Scientist: The target is a DUF2750 domain-containing protein from Ferrimonas: MINMNTVSDTVKRFVDATFEGRGFWGLTKGDEWVICDSAQFENADVLPLWSSESAAREHCVEEWEEYEVAMIPLEDFFEIWLNELNQDGVLIGCDWQLSLDGEEIDAMELAKLYQA

The starting nanobody, numbered sequentially along the chain: QVQLQESGGGLVQAGGSLRLSCAASGNNLDFPDMGWYRQAPGKERELVAGISSGGSTKYADSVKGRFTISRDNAKNTVYLQMNSLKPEDTAVYYCAVSVVRRGPISFLRWYWGQGTQVTVSS

Colleague: All structures here are computed, and each change in binding reflects how a model rates the interface, with nothing measured.

Scientist: What does S106P do in the binder's CDR3?

Colleague: It is predicted to be damaging, so the starting design remains the incumbent. Like serine, proline rests against target E32 and makes a backbone hydrogen bond with target W33. Elsewhere, binder R102 loses its salt bridge to E32, and binder W110 loses its packing against target E63. Proline's rigid ring may restrict how the loop settles.

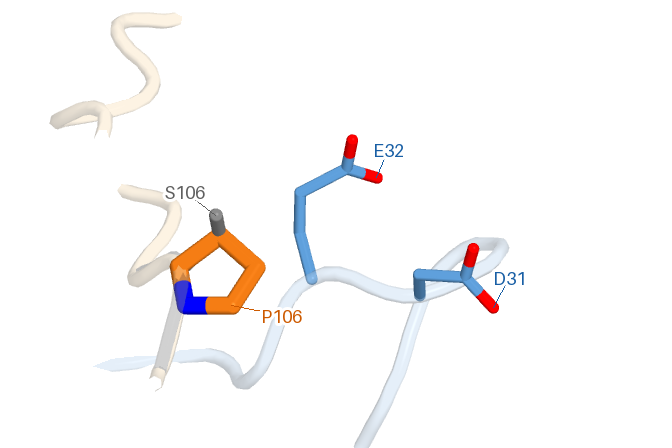
S106P near target D31 and E32, with the old side chain gray, the new one orange and target residues blue. Dashes in these pictures mark polar contacts in a single prediction; a bond that most other predictions lack is treated as absent in the text.

Scientist: How about R109K, also in CDR3?

Colleague: That mutation is predicted to be advantageous and gives us a new incumbent. Lysine keeps arginine's salt bridges to target D37 and D45 and its packing against I35 and D37, while adding contact with target C36. Its smaller charged tip may fit this acidic patch more comfortably.

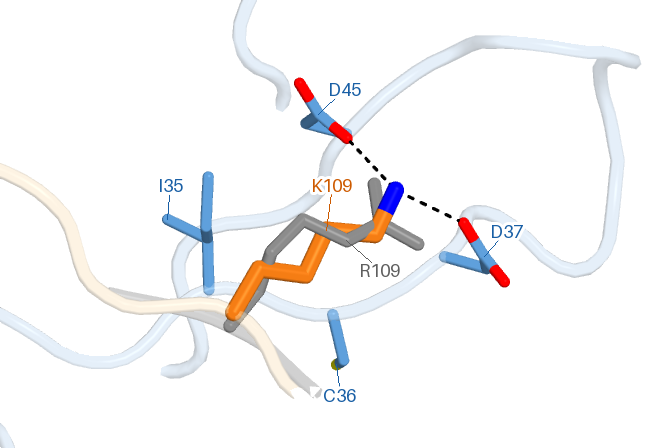
R109K with target I35, C36, D37 and D45.

Scientist: And L108V, on top of that?

Colleague: Also advantageous, the model predicts, so it is carried forward. Leucine in this CDR3 position lies against target K29 and E32. Valine leaves K29, keeps E32 and picks up target V34 and Y67, preserving the backbone hydrogen bonds to W33 and I35. Beta-branched residues favor an extended backbone, which plausibly suits pairing with the target's strand. A salt bridge from binder R45 to target E63 is lost, but the variant still comes out ahead.

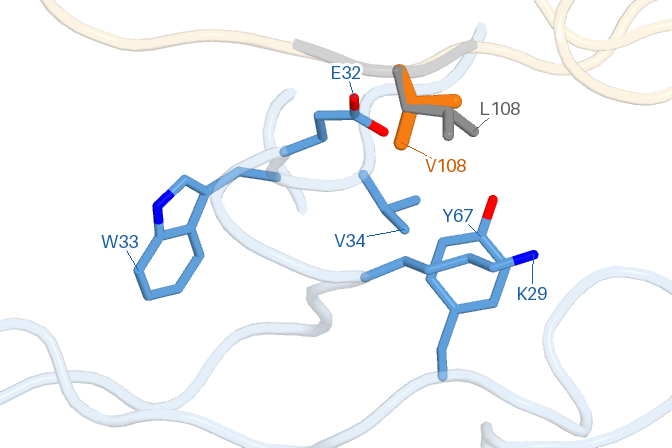
L108V with target K29, E32, W33, V34 and Y67.

Scientist: What happens with V108M?

Colleague: The prediction is that it is damaging, and valine stays. Methionine retains the backbone bonds and touches target Y67, but gives up E32 and V34 and reaches toward K29, as leucine does. A long, flexible side chain seems less suited to nestling close to the strand.

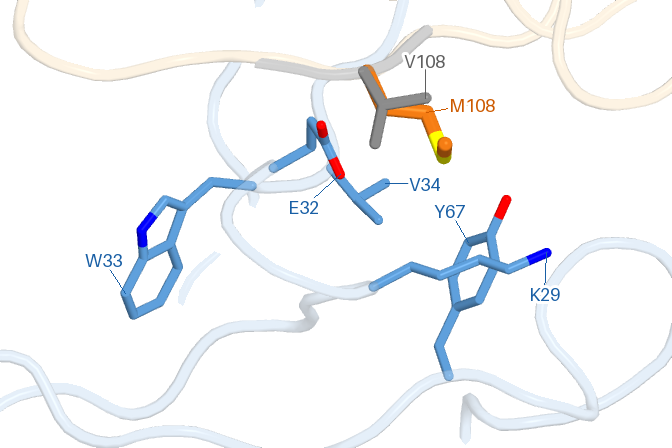
V108M with target K29, E32, W33, V34 and Y67.

Scientist: What about P104R in CDR3?

Colleague: It is predicted to be tolerated, with no real change, so the incumbent stands. Proline sits against E84 on a target helix. Arginine keeps that contact and adds target I80, but forms no salt bridge despite the nearby acid. Proline's ring appears dispensable here.

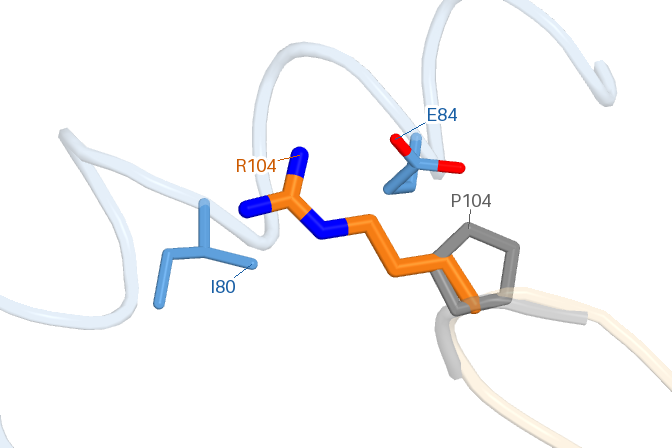
P104R with target I80 and E84.

Scientist: And I105H, next door?

Colleague: This variant is predicted to be tolerated too, and is not adopted. Histidine leans on target W81 and E84 as isoleucine does, and adds hydrogen bonds to E84, one through the backbone. Binder F107 also gains contact with W81, and binder K109 with target C36. The new polar bonds may merely repay the cost of shedding water.

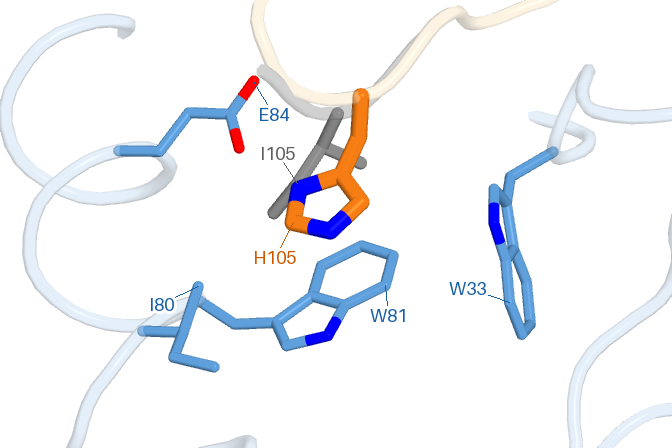
I105H with target W33, I80, W81 and E84.

Scientist: How does D33Y fare, in the binder's CDR1?

Colleague: It is predicted to be damaging, so we keep aspartate. Binder D33 forms a salt bridge with target K29, whereas the uncharged tyrosine only grazes that lysine. Losing the charge pair is the likely cost, though tyrosine's bulk could contribute.

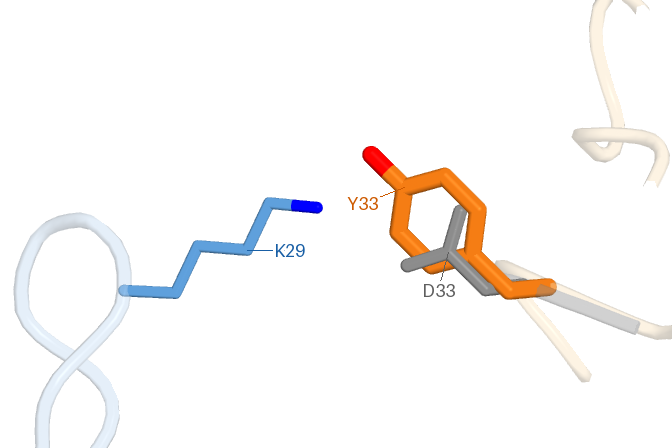
Binder D33Y with target K29.

Scientist: Back in CDR3, what does R101H do?

Colleague: The model predicts it is tolerated, leaving the incumbent in place. Arginine's salt bridge to target D45 disappears, and histidine just brushes target I35. Binder K109 also pairs with D45, which may make a second positive partner redundant.

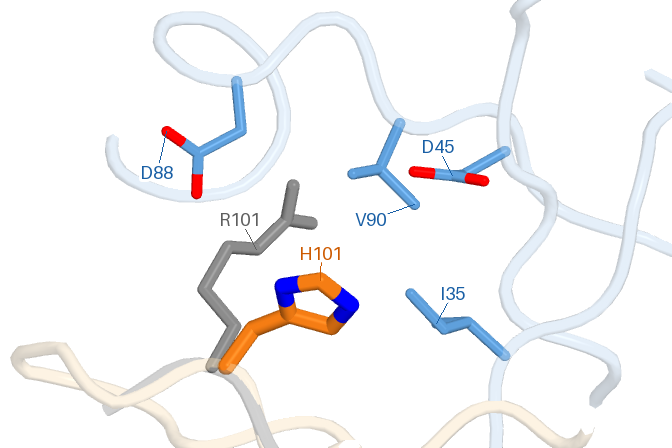
R101H with target I35, D45, D88 and V90.

Scientist: And its neighbor, R102A?

Colleague: Again the prediction is a tolerated mutation with no gain, so arginine remains. In the incumbent it forms salt bridges with target D31 and E32, while alanine makes no lasting contact. Exposed charge pairs compete with water, which may be why these count for so little.

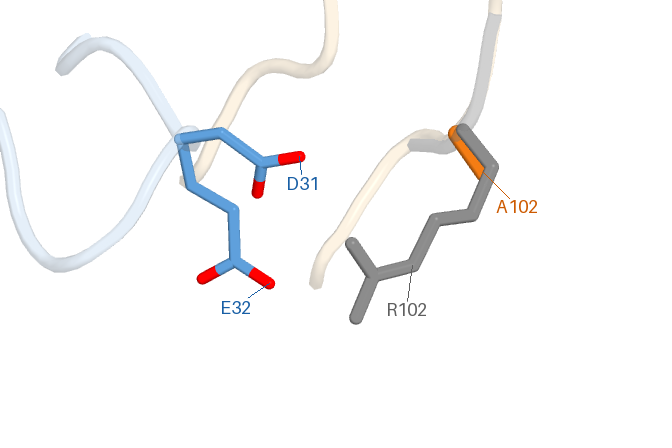
R102A with target D31 and E32.

Scientist: What is the outcome for S106K?

Colleague: It is predicted to be damaging, and serine is retained. Lysine keeps the E32 contact and the backbone bond to target W33, and adds packing and a salt bridge with target D31. Binder W110 gains contact with target W64, but binder R102 loses both its salt bridges. Since R102A is tolerated, that loss is an incomplete explanation. With proline also unfavorable, the position may prefer something small that leaves the backbone free.

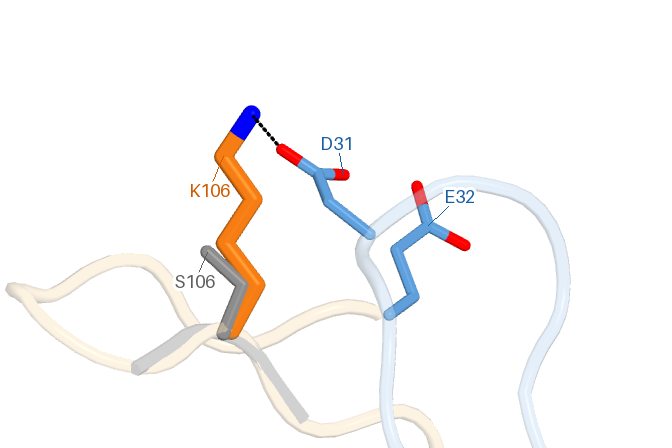
S106K with target D31 and E32.

Scientist: How does V108W compare with the incumbent?

Colleague: It is predicted to be severely damaging and is set aside. Tryptophan keeps valine's contacts with target E32, V34 and Y67, along with the backbone bonds, and adds K29. Elsewhere, though, binder K58 in CDR2 loses its salt bridge to target E66, binder R102 loses target D31, and binder W110 comes off target E63. The large ring probably forces the surrounding interface out of position.

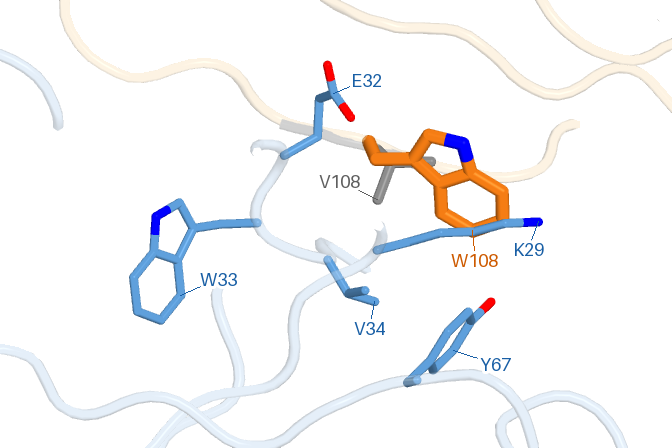
V108W with target K29, E32, W33, V34 and Y67.

Scientist: What about F31I in the binder's CDR1?

Colleague: This one is predicted to be advantageous, and it joins R109K and L108V in the incumbent. Neither phenylalanine nor isoleucine touches the target consistently, so contacts don't explain the gain. An indirect effect on loop shape is possible.

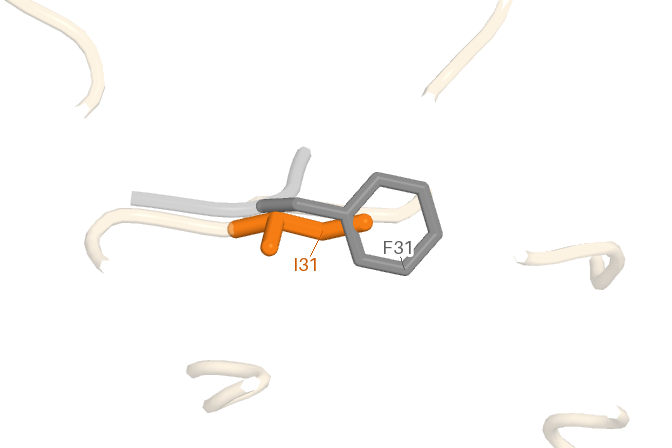
Binder F31I, with no target residue close enough to be drawn.

Scientist: And V108T on that background?

Colleague: Threonine is predicted to be tolerated, but it does not displace valine. It keeps target E32, V34 and the backbone bonds while losing Y67, and binder R45 regains its salt bridge to target E63. Threonine is polar but shares valine's size and branching, suggesting that shape matters more here than being strictly hydrophobic.

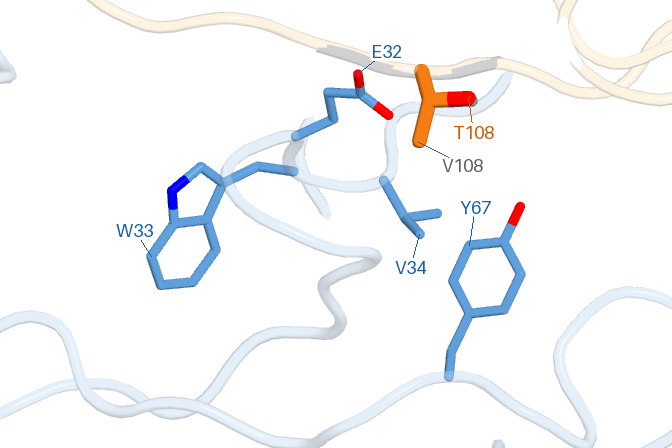
V108T with target E32, W33, V34 and Y67.

Scientist: What does K109A do?

Colleague: The model predicts it is severely damaging, so lysine stays. Alanine holds on to target I35 alone, losing the packing against D37 and the salt bridges to D37 and D45. The interface shifts as well: binder W110 gains backbone bonds to I35 and D37, and binder R101 settles against I35, while binder K58 loses target E66 and binder F107 loses target L85. A long, positive side chain here seems to anchor the loop.

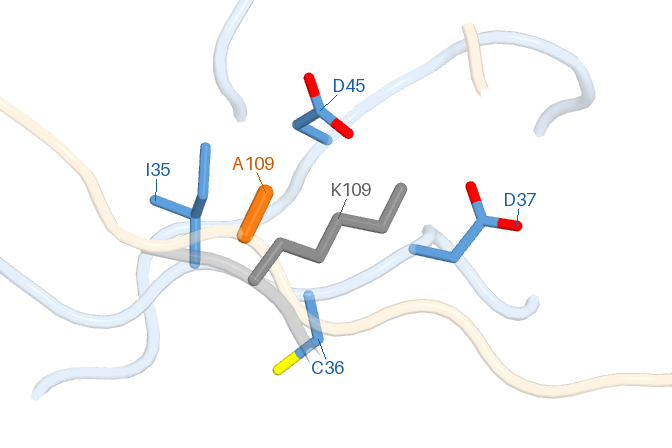
K109A with target I35, C36, D37 and D45.

Scientist: How about F107L in CDR3?

Colleague: It is predicted to be tolerated, without improving on the incumbent. Phenylalanine lies against a hydrophobic patch made of target W33, I35 and L85. Leucine keeps only I35, while binder K109 picks up target C36. A smaller nonpolar side chain apparently suffices.

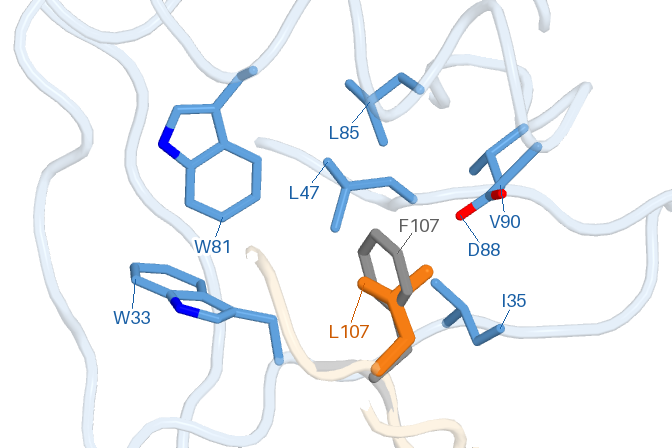
F107L with target W33, I35, L47, W81, L85, D88 and V90.

Scientist: And R101L?

Colleague: Tolerated is the prediction, and the incumbent is unchanged. Like histidine, leucine gives up the salt bridge to target D45 and makes only glancing contact with target I35. Two quite different replacements thus suggest that this charge is optional.

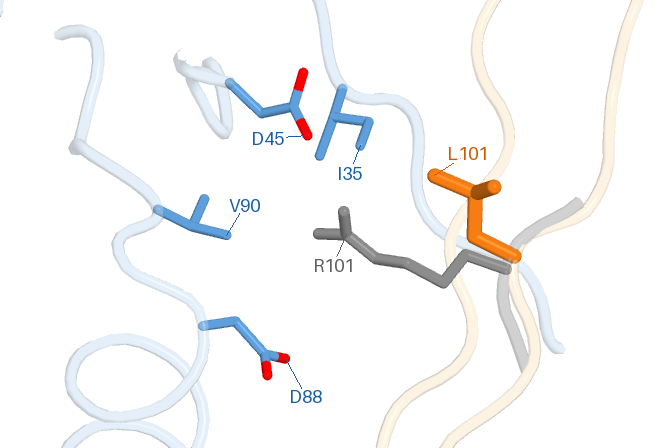
R101L with target I35, D45, D88 and V90.

Scientist: What happens with I105S?

Colleague: Serine is predicted to be tolerated, so isoleucine stays. It keeps contact with target W81 and trades packing on E84 for hydrogen bonds to it. Binder F107 shifts from target L85 to W81, binder K109 gains target C36, and binder Q1 hydrogen-bonds to target N43, while binder Y37 leaves target E63. As with histidine, polar bonding seems able to stand in for isoleucine's hydrophobic contact.

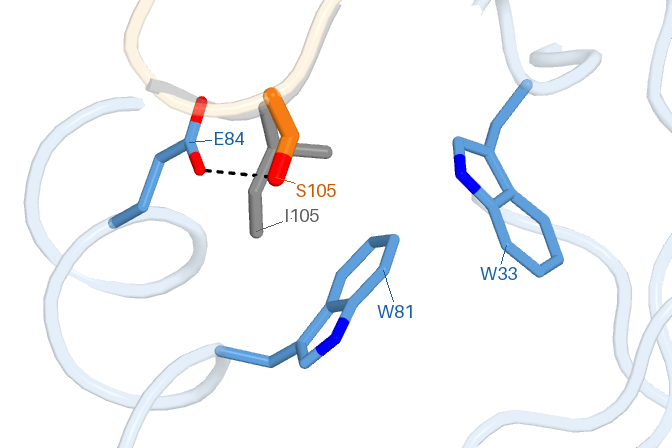
I105S with target W33, W81 and E84.

Scientist: And F107Y?

Colleague: That mutation is predicted to be tolerated, with no net benefit, and is not kept. Tyrosine retains target I35 and L85, loses W33, and reaches V90 and D88, hydrogen-bonding to the latter. Binder R101 also bonds to the backbone of D88, and binder I105 meets L85. The patch seems to have room for a hydroxyl at its edge without rewarding it.

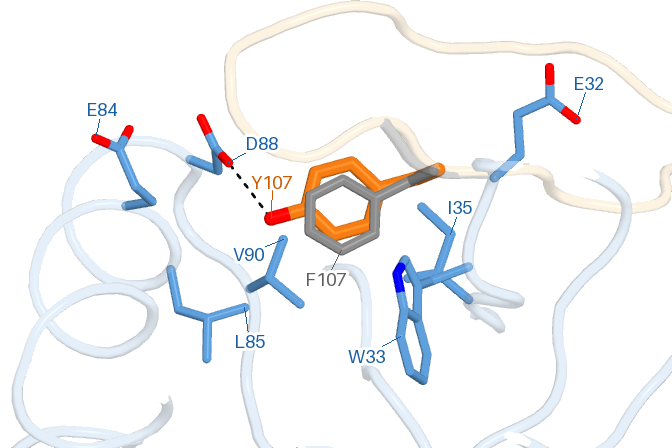
F107Y with target E32, W33, I35, E84, L85, D88 and V90.

Scientist: Which design comes out best overall?

Colleague: The one carrying F31I/L108V/R109K. Its predicted binding is far better than the starting design's, and the modelled interface is confident.

Its sequence is: QVQLQESGGGLVQAGGSLRLSCAASGNNLDIPDMGWYRQAPGKERELVAGISSGGSTKYADSVKGRFTISRDNAKNTVYLQMNSLKPEDTAVYYCAVSVVRRGPISFVKWYWGQGTQVTVSS

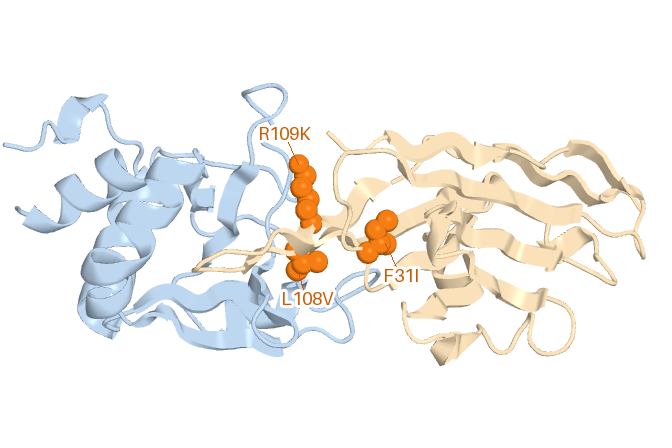
The final complex, with the target pale blue, the binder pale orange and side chains that differ from the start as orange spheres.

Scientist: So what does this target want from a binder?

Colleague: The predictions favor a CDR3 that runs along the target's strand, with binder positions 106 and 108 making backbone bonds to target W33 and I35. They favor serine at 106, a compact beta-branched residue such as valine or threonine at 108, and a positive charge at 109 facing target D37 and D45, with lysine ahead of arginine. In CDR1, they prefer aspartate at 33 opposite target K29 and, for unclear reasons, isoleucine over phenylalanine at 31.

Binder 107 accepts phenylalanine, leucine or tyrosine against target I35, and positions 101, 102, 104 and 105 tolerate every replacement tried, each taken singly. Binder K58, W110 and W112 contact the target's loop around E63 to Y67, though no variant tests them directly.

The changes to avoid, according to the model, are proline or lysine at 106, long or bulky side chains at 108, and removing the charge at 33 or 109. Extra contacts alone are a poor guide to predicted binding.